# Minibinder variants against a periplasmic divalent cation tolerance protein

The target was a periplasmic divalent cation tolerance protein from Betaproteobacteria. Its binding site spanned helices, strands and loops, mixing acidic side chains with prolines and aromatic rings.

Target sequence: MSEILLVLTTLPDADSAAALGARLVEERLAACVNILAPCASVYRWQGRVETATEVPLLIKTSAARYAALETAILAEHPYELPEIVAVPVQRGLPGYLDWVSTETAPG

Starting minibinder, 79 residues: GEVEELEKYFSPEEKKEEANRLFREFAKLFREARGDEELRKAIRVAMRYLRRAGPTAEGIVTARELLRILEEIFRARQQ

Here is the predicted structure of the unmutated complex.
């Protein structure tokens, strides 16, 4: 059974988030993408503290697909350095985890 | 001019709202420019500029101009 990952990225608005989420699922790079409510982001960039309103995406995928997923996000993301972080899912409902593996199988 | 009008008539919150609107417009153009990597790179740079300038009158006026220019380039390449 493939390791399942929860991947977080953020986008500048809901339309961008919807477009990316749909593409990731259609291409079988993710089984599911949750598009969350907008949040305030605070971060330091090139010596300045900056703020932004962003829309977080929670992406469920398999470890086997992560490299392709990351490449797809980079290609479509409007930021120079997008936030992309992954956490392994240590426990989950077995049928759901199996479903994620199935929906992200190449092919 | 345009900078003086923003300073005179826009509250800090209205400037923030305008900056957010411009981010959304850049993001929309970025998606529409799929397949044009040179234009997409320019859009990313414009968004970085606006983020760094923040919701200042000068930042907003410059970002509006950048958006107009990038939209014109996009339309010209659709021909």

The binder faced this site with helices 2 and 3 and the loop between them. All structures and outcomes here were computed, and no affinity was measured.

## 1. Arg34→Lys and Arg51→Ile

Combining Arg34→Lys with Arg51→Ile gave weaker predicted binding than the start. In the binder's loop, Arg34 had formed a salt bridge with target Glu76, despite lying near the target's positive Arg23. On helix 3, Arg51 had touched target Ala52 and hydrogen-bonded to Tyr79, a bond isoleucine's side chain cannot make. The variant could not be placed reliably, and either mutation may have been responsible.

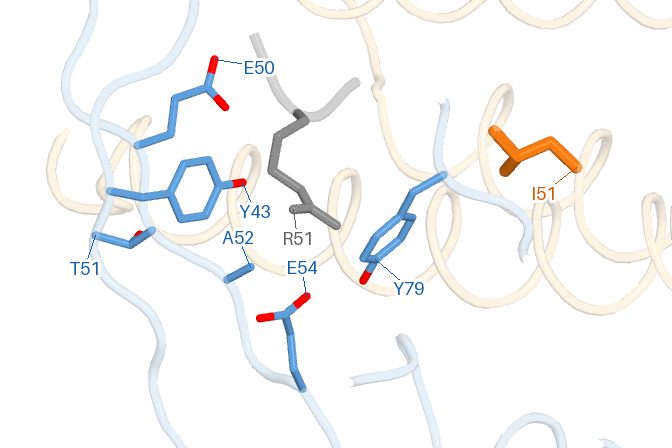
Arg51→Ile laid onto the earlier pose, with the old side chain gray, the new one orange, and target residues including Ala52, Glu54 and Tyr79 blue. Throughout, dashed lines are the polar contacts of just the one model drawn; the discussion ignores those that don't recur across predictions.

## 2. Asn20→Leu and Arg52→Lys

Asn20→Leu with Arg52→Lys was expected to hurt. Asn20, on helix 2, had no consistent target partner, while Arg52, on helix 3, had leaned on target Gln46 and made a backbone hydrogen bond with target Arg48. Lysine preserved the charge, but without a dependable model of the complex, the cause remained unclear.

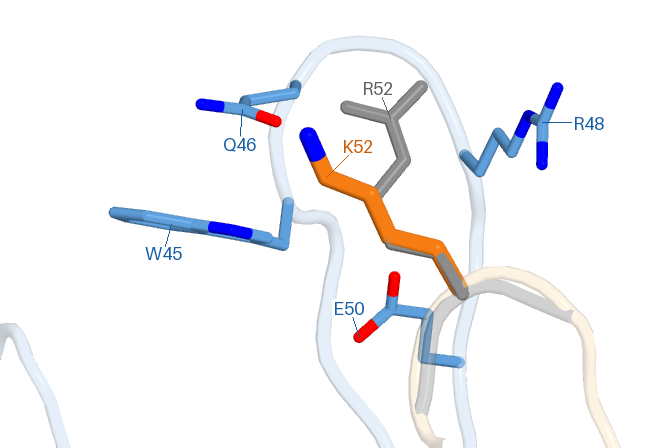
Arg52→Lys laid onto the earlier pose, near target Trp45, Gln46, Arg48 and Glu50.

## 3. Arg44→Lys

Arg44→Lys left predicted binding about the same, and the start remained the running best. From helix 3, arginine had hydrogen-bonded to the backbone of target Leu74 and His77 and rested against Pro78. Lysine gave up those bonds but lay against Pro78 and Glu80, so a long, positive side chain may have been sufficient.

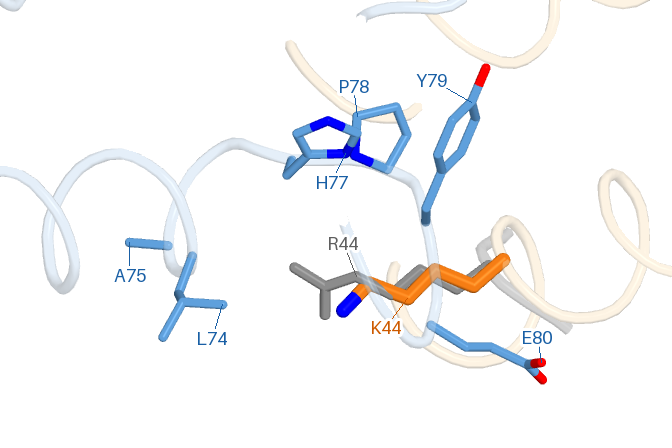
Arg44→Lys beside target Leu74, His77, Pro78 and Glu80.

## 4. Met47→Ile

With Met47→Ile, predicted binding was far stronger, and this variant became the running best. Methionine on helix 3 had contacted target Pro78; isoleucine met both Pro78 and Tyr79. Binder Arg51 also gained a salt bridge with target Glu54. The compact, branched side chain probably seated the helix better against this loop.

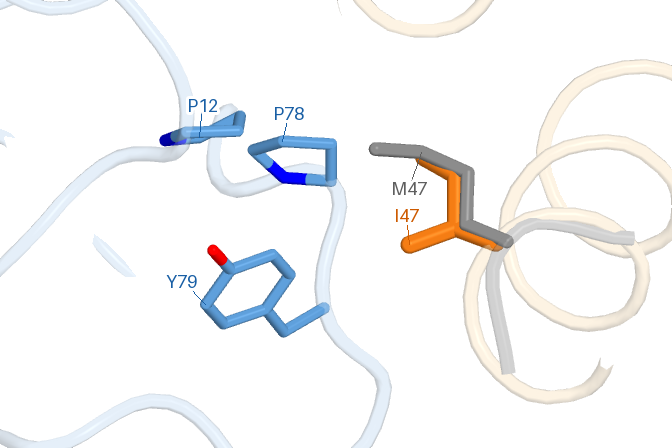
Met47→Ile among target Pro12, Pro78 and Tyr79.

## 5. Arg52→Leu

Arg52→Leu was expected to hurt badly. In the running best, Arg52 lay against target Trp45, whereas the leucine variant had no trustworthy placement. That contact alone hardly explains so large a loss, though leucine lacks the reach and charge that suit an aromatic ring with target Glu50 nearby.

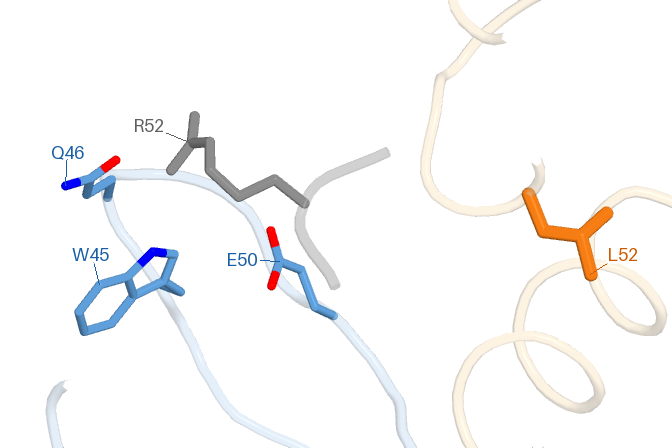
Arg52→Leu laid onto the earlier pose, near target Trp45, Gln46 and Glu50.

## 6. Phe30→Tyr

Phe30→Tyr made predicted binding much weaker. The phenyl ring on helix 2 had nestled against target Glu76, His77 and Pro78; with tyrosine, the binding mode became uncertain. Since only a hydroxyl was added, this spot may have lacked room for it or a partner to bond with it.

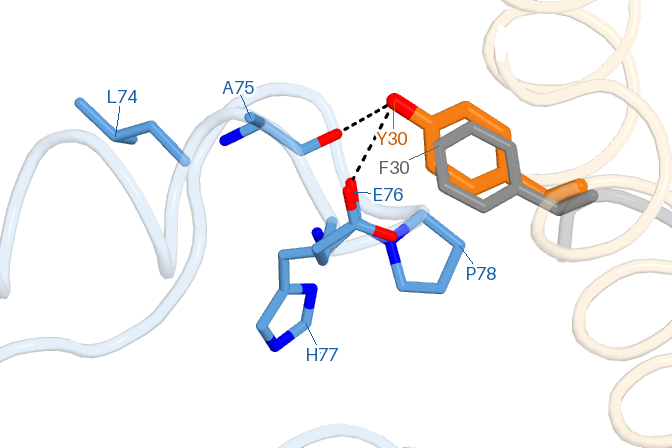
Phe30→Tyr beside target Glu76, His77 and Pro78.

## 7. Asn20→His and Arg51→Lys

Together, Asn20→His and Arg51→Lys sharply weakened predicted binding. Binder Asn20 had only grazed target Thr53, but Arg51 had paired with target Glu54 while both touching and hydrogen-bonding to Tyr79. No reliable complex emerged. Lysine may have been unable to span both partners as arginine's broad guanidinium group did, although the histidine could also have contributed.

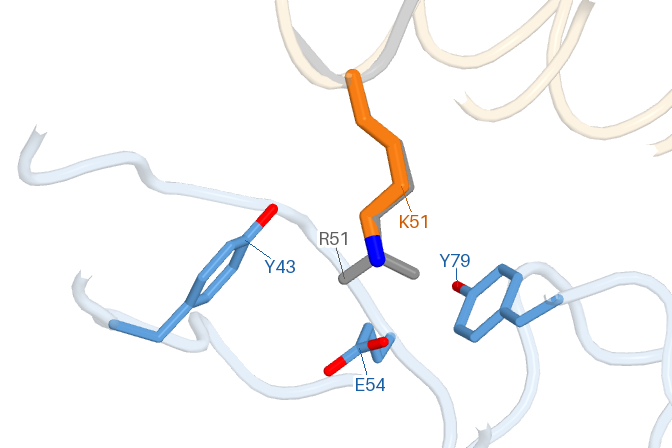
Arg51→Lys laid onto the earlier pose, near target Tyr43, Glu54 and Tyr79.

## 8. Arg31→His and Arg52→Asn

For Arg31→His with Arg52→Asn, predicted binding was weaker. Arg31 on helix 2 had contacted target Asp15 and hydrogen-bonded to Ser16; histidine merely brushed Ser16 and Ala19. Binder Asn52 made hydrogen bonds with target Trp45 and Gln46, plus a backbone bond with target Arg48.

Elsewhere, binder Ala27 met target Pro12 and Pro78, binder Arg44 left Tyr79, and binder Arg51 traded its Glu54 salt bridge for contact with Trp45. The new contacts apparently did not make up for those lost.

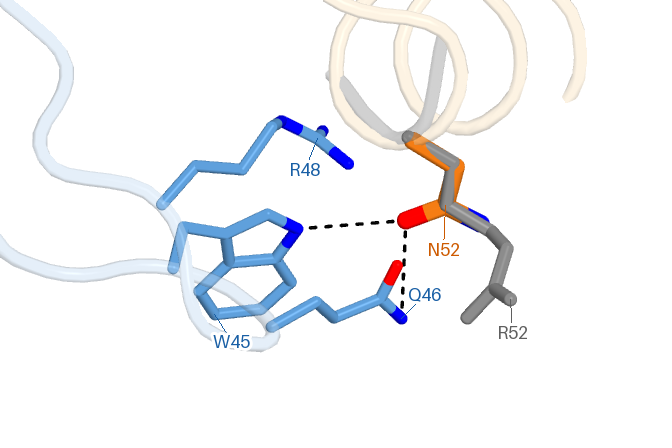
Arg52→Asn near target Trp45, Gln46 and Arg48, with the old binder laid onto the new pose.

## 9. Arg31→Lys and Arg52→His

Arg31→Lys with Arg52→His was expected to hurt greatly. Binder Lys31 lost the hold on target Asp15 and Ser16 and scarcely reached Ala19. Binder His52 exchanged contact with target Trp45 for a hydrogen bond to Glu50. Charge alone thus did not preserve position 31's contacts, though the two mutations' effects could not be separated.

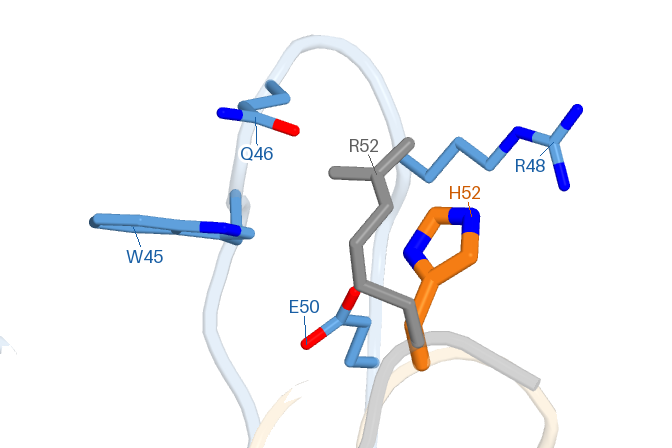
Arg52→His beside target Trp45, Gln46, Arg48 and Glu50.

## 10. Arg51→Val

After Arg51→Val, predicted binding was far weaker. The binder could not be positioned with confidence. Valine is too short and nonpolar to reproduce arginine's bonds to target Glu54 and Tyr79, and it is a poor helix former. This single mutation suggested that Arg51 mattered in its own right.

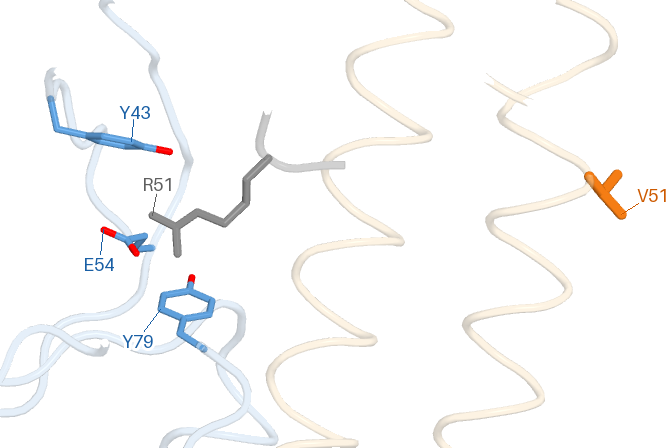
Arg51→Val laid onto the earlier pose, near target Tyr43, Glu54 and Tyr79.

## 11. Ile47→Phe

Ile47→Phe weakened predicted binding, so isoleucine stayed. The ring kept contact with target Tyr79 and reached Pro12, but lost Pro78. Of three hydrophobic side chains tried here, only isoleucine engaged both Pro78 and Tyr79, suggesting that shape counted for more than bulk.

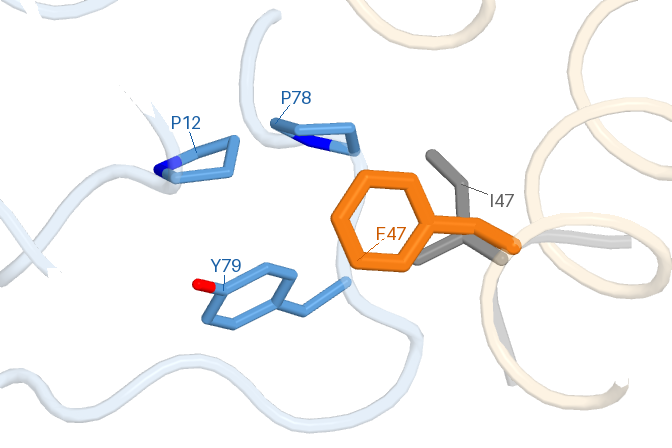
Ile47→Phe among target Pro12, Pro78 and Tyr79.

## 12. Arg24→Ser

Arg24→Ser was expected to help, and it joined Ile47 in the running best. Arginine on helix 2 had rested against target Asp13 without forming a salt bridge. Serine kept the contact and added a hydrogen bond, its short hydroxyl perhaps better placed for that aspartate. Binder Arg52 also gained a bond to the backbone of target Trp45 and a salt bridge with Glu50.

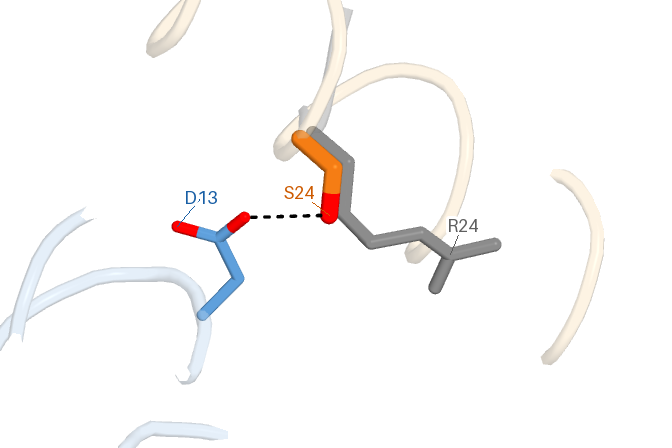
Arg24→Ser beside target Asp13.

## 13. Arg40→His and Arg44→Leu

Pairing Arg40→His with Arg44→Leu left predicted binding much weaker. Arg40 on helix 3 had bonded to the backbone of target Ala75 and formed a salt bridge with Glu76. Binder Arg44 had bonded to the backbone of target Leu74, Ala75 and His77 while lying along Pro78 to Glu80. The variant's placement was uncertain, plausibly because this polar network was disrupted, but neither mutation was tested alone.

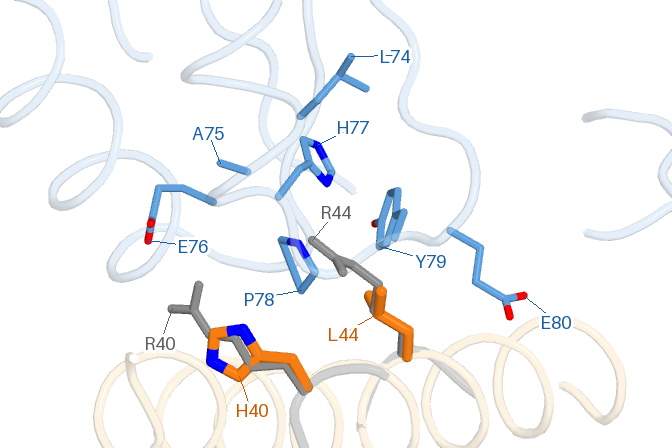
Arg40→His and Arg44→Leu laid onto the earlier pose, along target Leu74 to Glu80.

## 14. Phe30→Leu and Arg34→Lys

Phe30→Leu with Arg34→Lys was expected to hurt severely. No dependable bound arrangement was found. Leucine may have covered target Glu76, His77 and Pro78 less well than the flat ring, and lysine may have altered the Glu76 salt bridge. How much each contributed was unresolved.

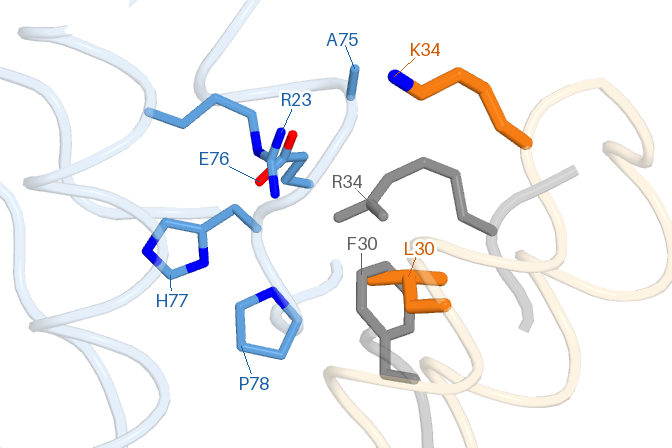
Phe30→Leu and Arg34→Lys near target Arg23, Glu76, His77 and Pro78.

## 15. Phe23→Met and Val45→Thr

With Phe23→Met and Val45→Thr, predicted binding was stronger, and both entered the running best. On helix 2, phenylalanine had only skimmed target Pro12, whereas flexible methionine settled against it. On helix 3, threonine, like valine, made marginal contact with target Glu80, and binder Arg48 lost its contact with that glutamate. The closer fit at Pro12 is a plausible explanation, but the pair shares the credit.

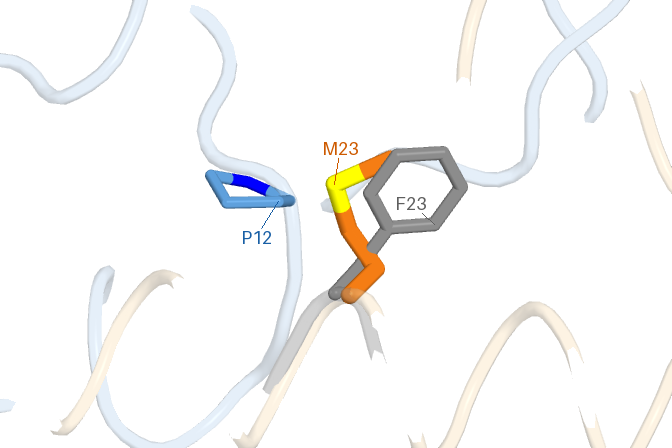
Phe23→Met beside target Pro12.

## 16. Ser24→Arg and Arg44→Lys

Ser24→Arg with Arg44→Lys gave weaker predicted binding, and neither was kept. Binder position 24 lost its hydrogen bond to target Asp13. Lys44 still lay against target Pro78 and Tyr79 but lacked arginine's backbone bonds and Glu80 contact, while binder Ile47 came off Pro78. Because Arg44→Lys alone had been roughly neutral, undoing the serine seems the likelier cause, although the surrounding sequence had changed.

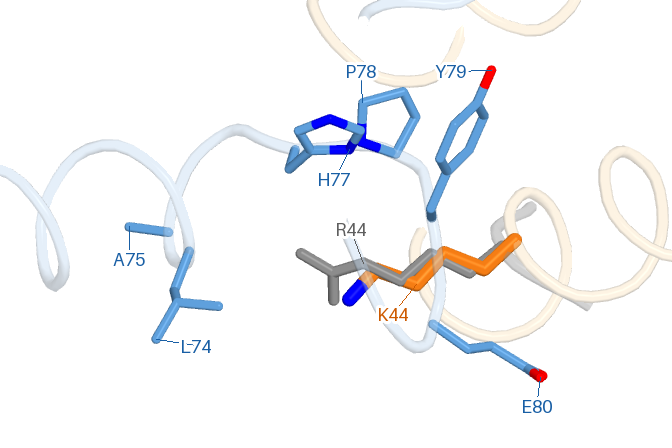
Arg44→Lys beside target Leu74, His77, Pro78, Tyr79 and Glu80.

## The overall best design

Variant 15 was best overall, carrying Phe23→Met, Arg24→Ser, Val45→Thr and Met47→Ile. Its interface was modelled with confidence, and its predicted binding was far stronger than the start's.

Final sequence: GEVEELEKYFSPEEKKEEANRLMSEFAKLFREARGDEELRKAIRTAIRYLRRAGPTAEGIVTARELLRILEEIFRARQQ

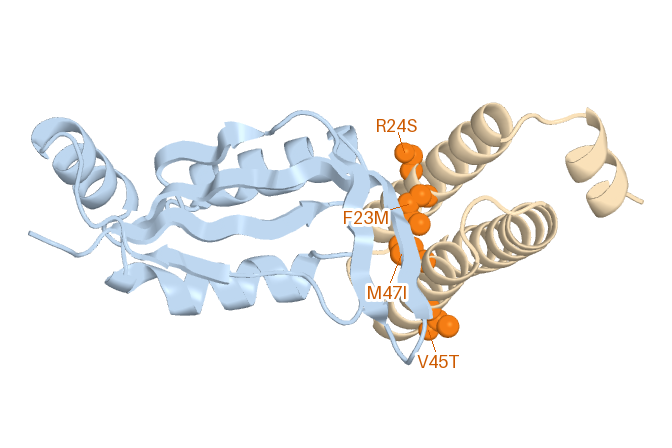
The whole final complex, with the target pale blue, the binder pale orange and side chains that differ from the start as orange spheres.

## What this target wants from a binder

The predictions favored closely fitted nonpolar side chains around target Pro78 and Tyr79: phenylalanine at binder position 30 and isoleucine at 47. Near target Pro12 and Asp13, they favored a small hydrogen-bonding serine at 24 and methionine at 23, the latter tested only alongside threonine at 45.

Binder arginines surrounded these contacts. The clearest cases were Arg51, facing target Tyr43, Glu54 and Tyr79, and Arg52, facing target Trp45 and Glu50. Support for Arg31 at target Ser16, and for Arg34 and Arg40 at target Glu76, came only from paired mutations. Position 44 tolerated lysine in the starting design.

The predictions argued against adding a ring hydroxyl at 30, placing a bulky aromatic at 47, or replacing the arginines at 51 and 52 with short hydrophobic side chains.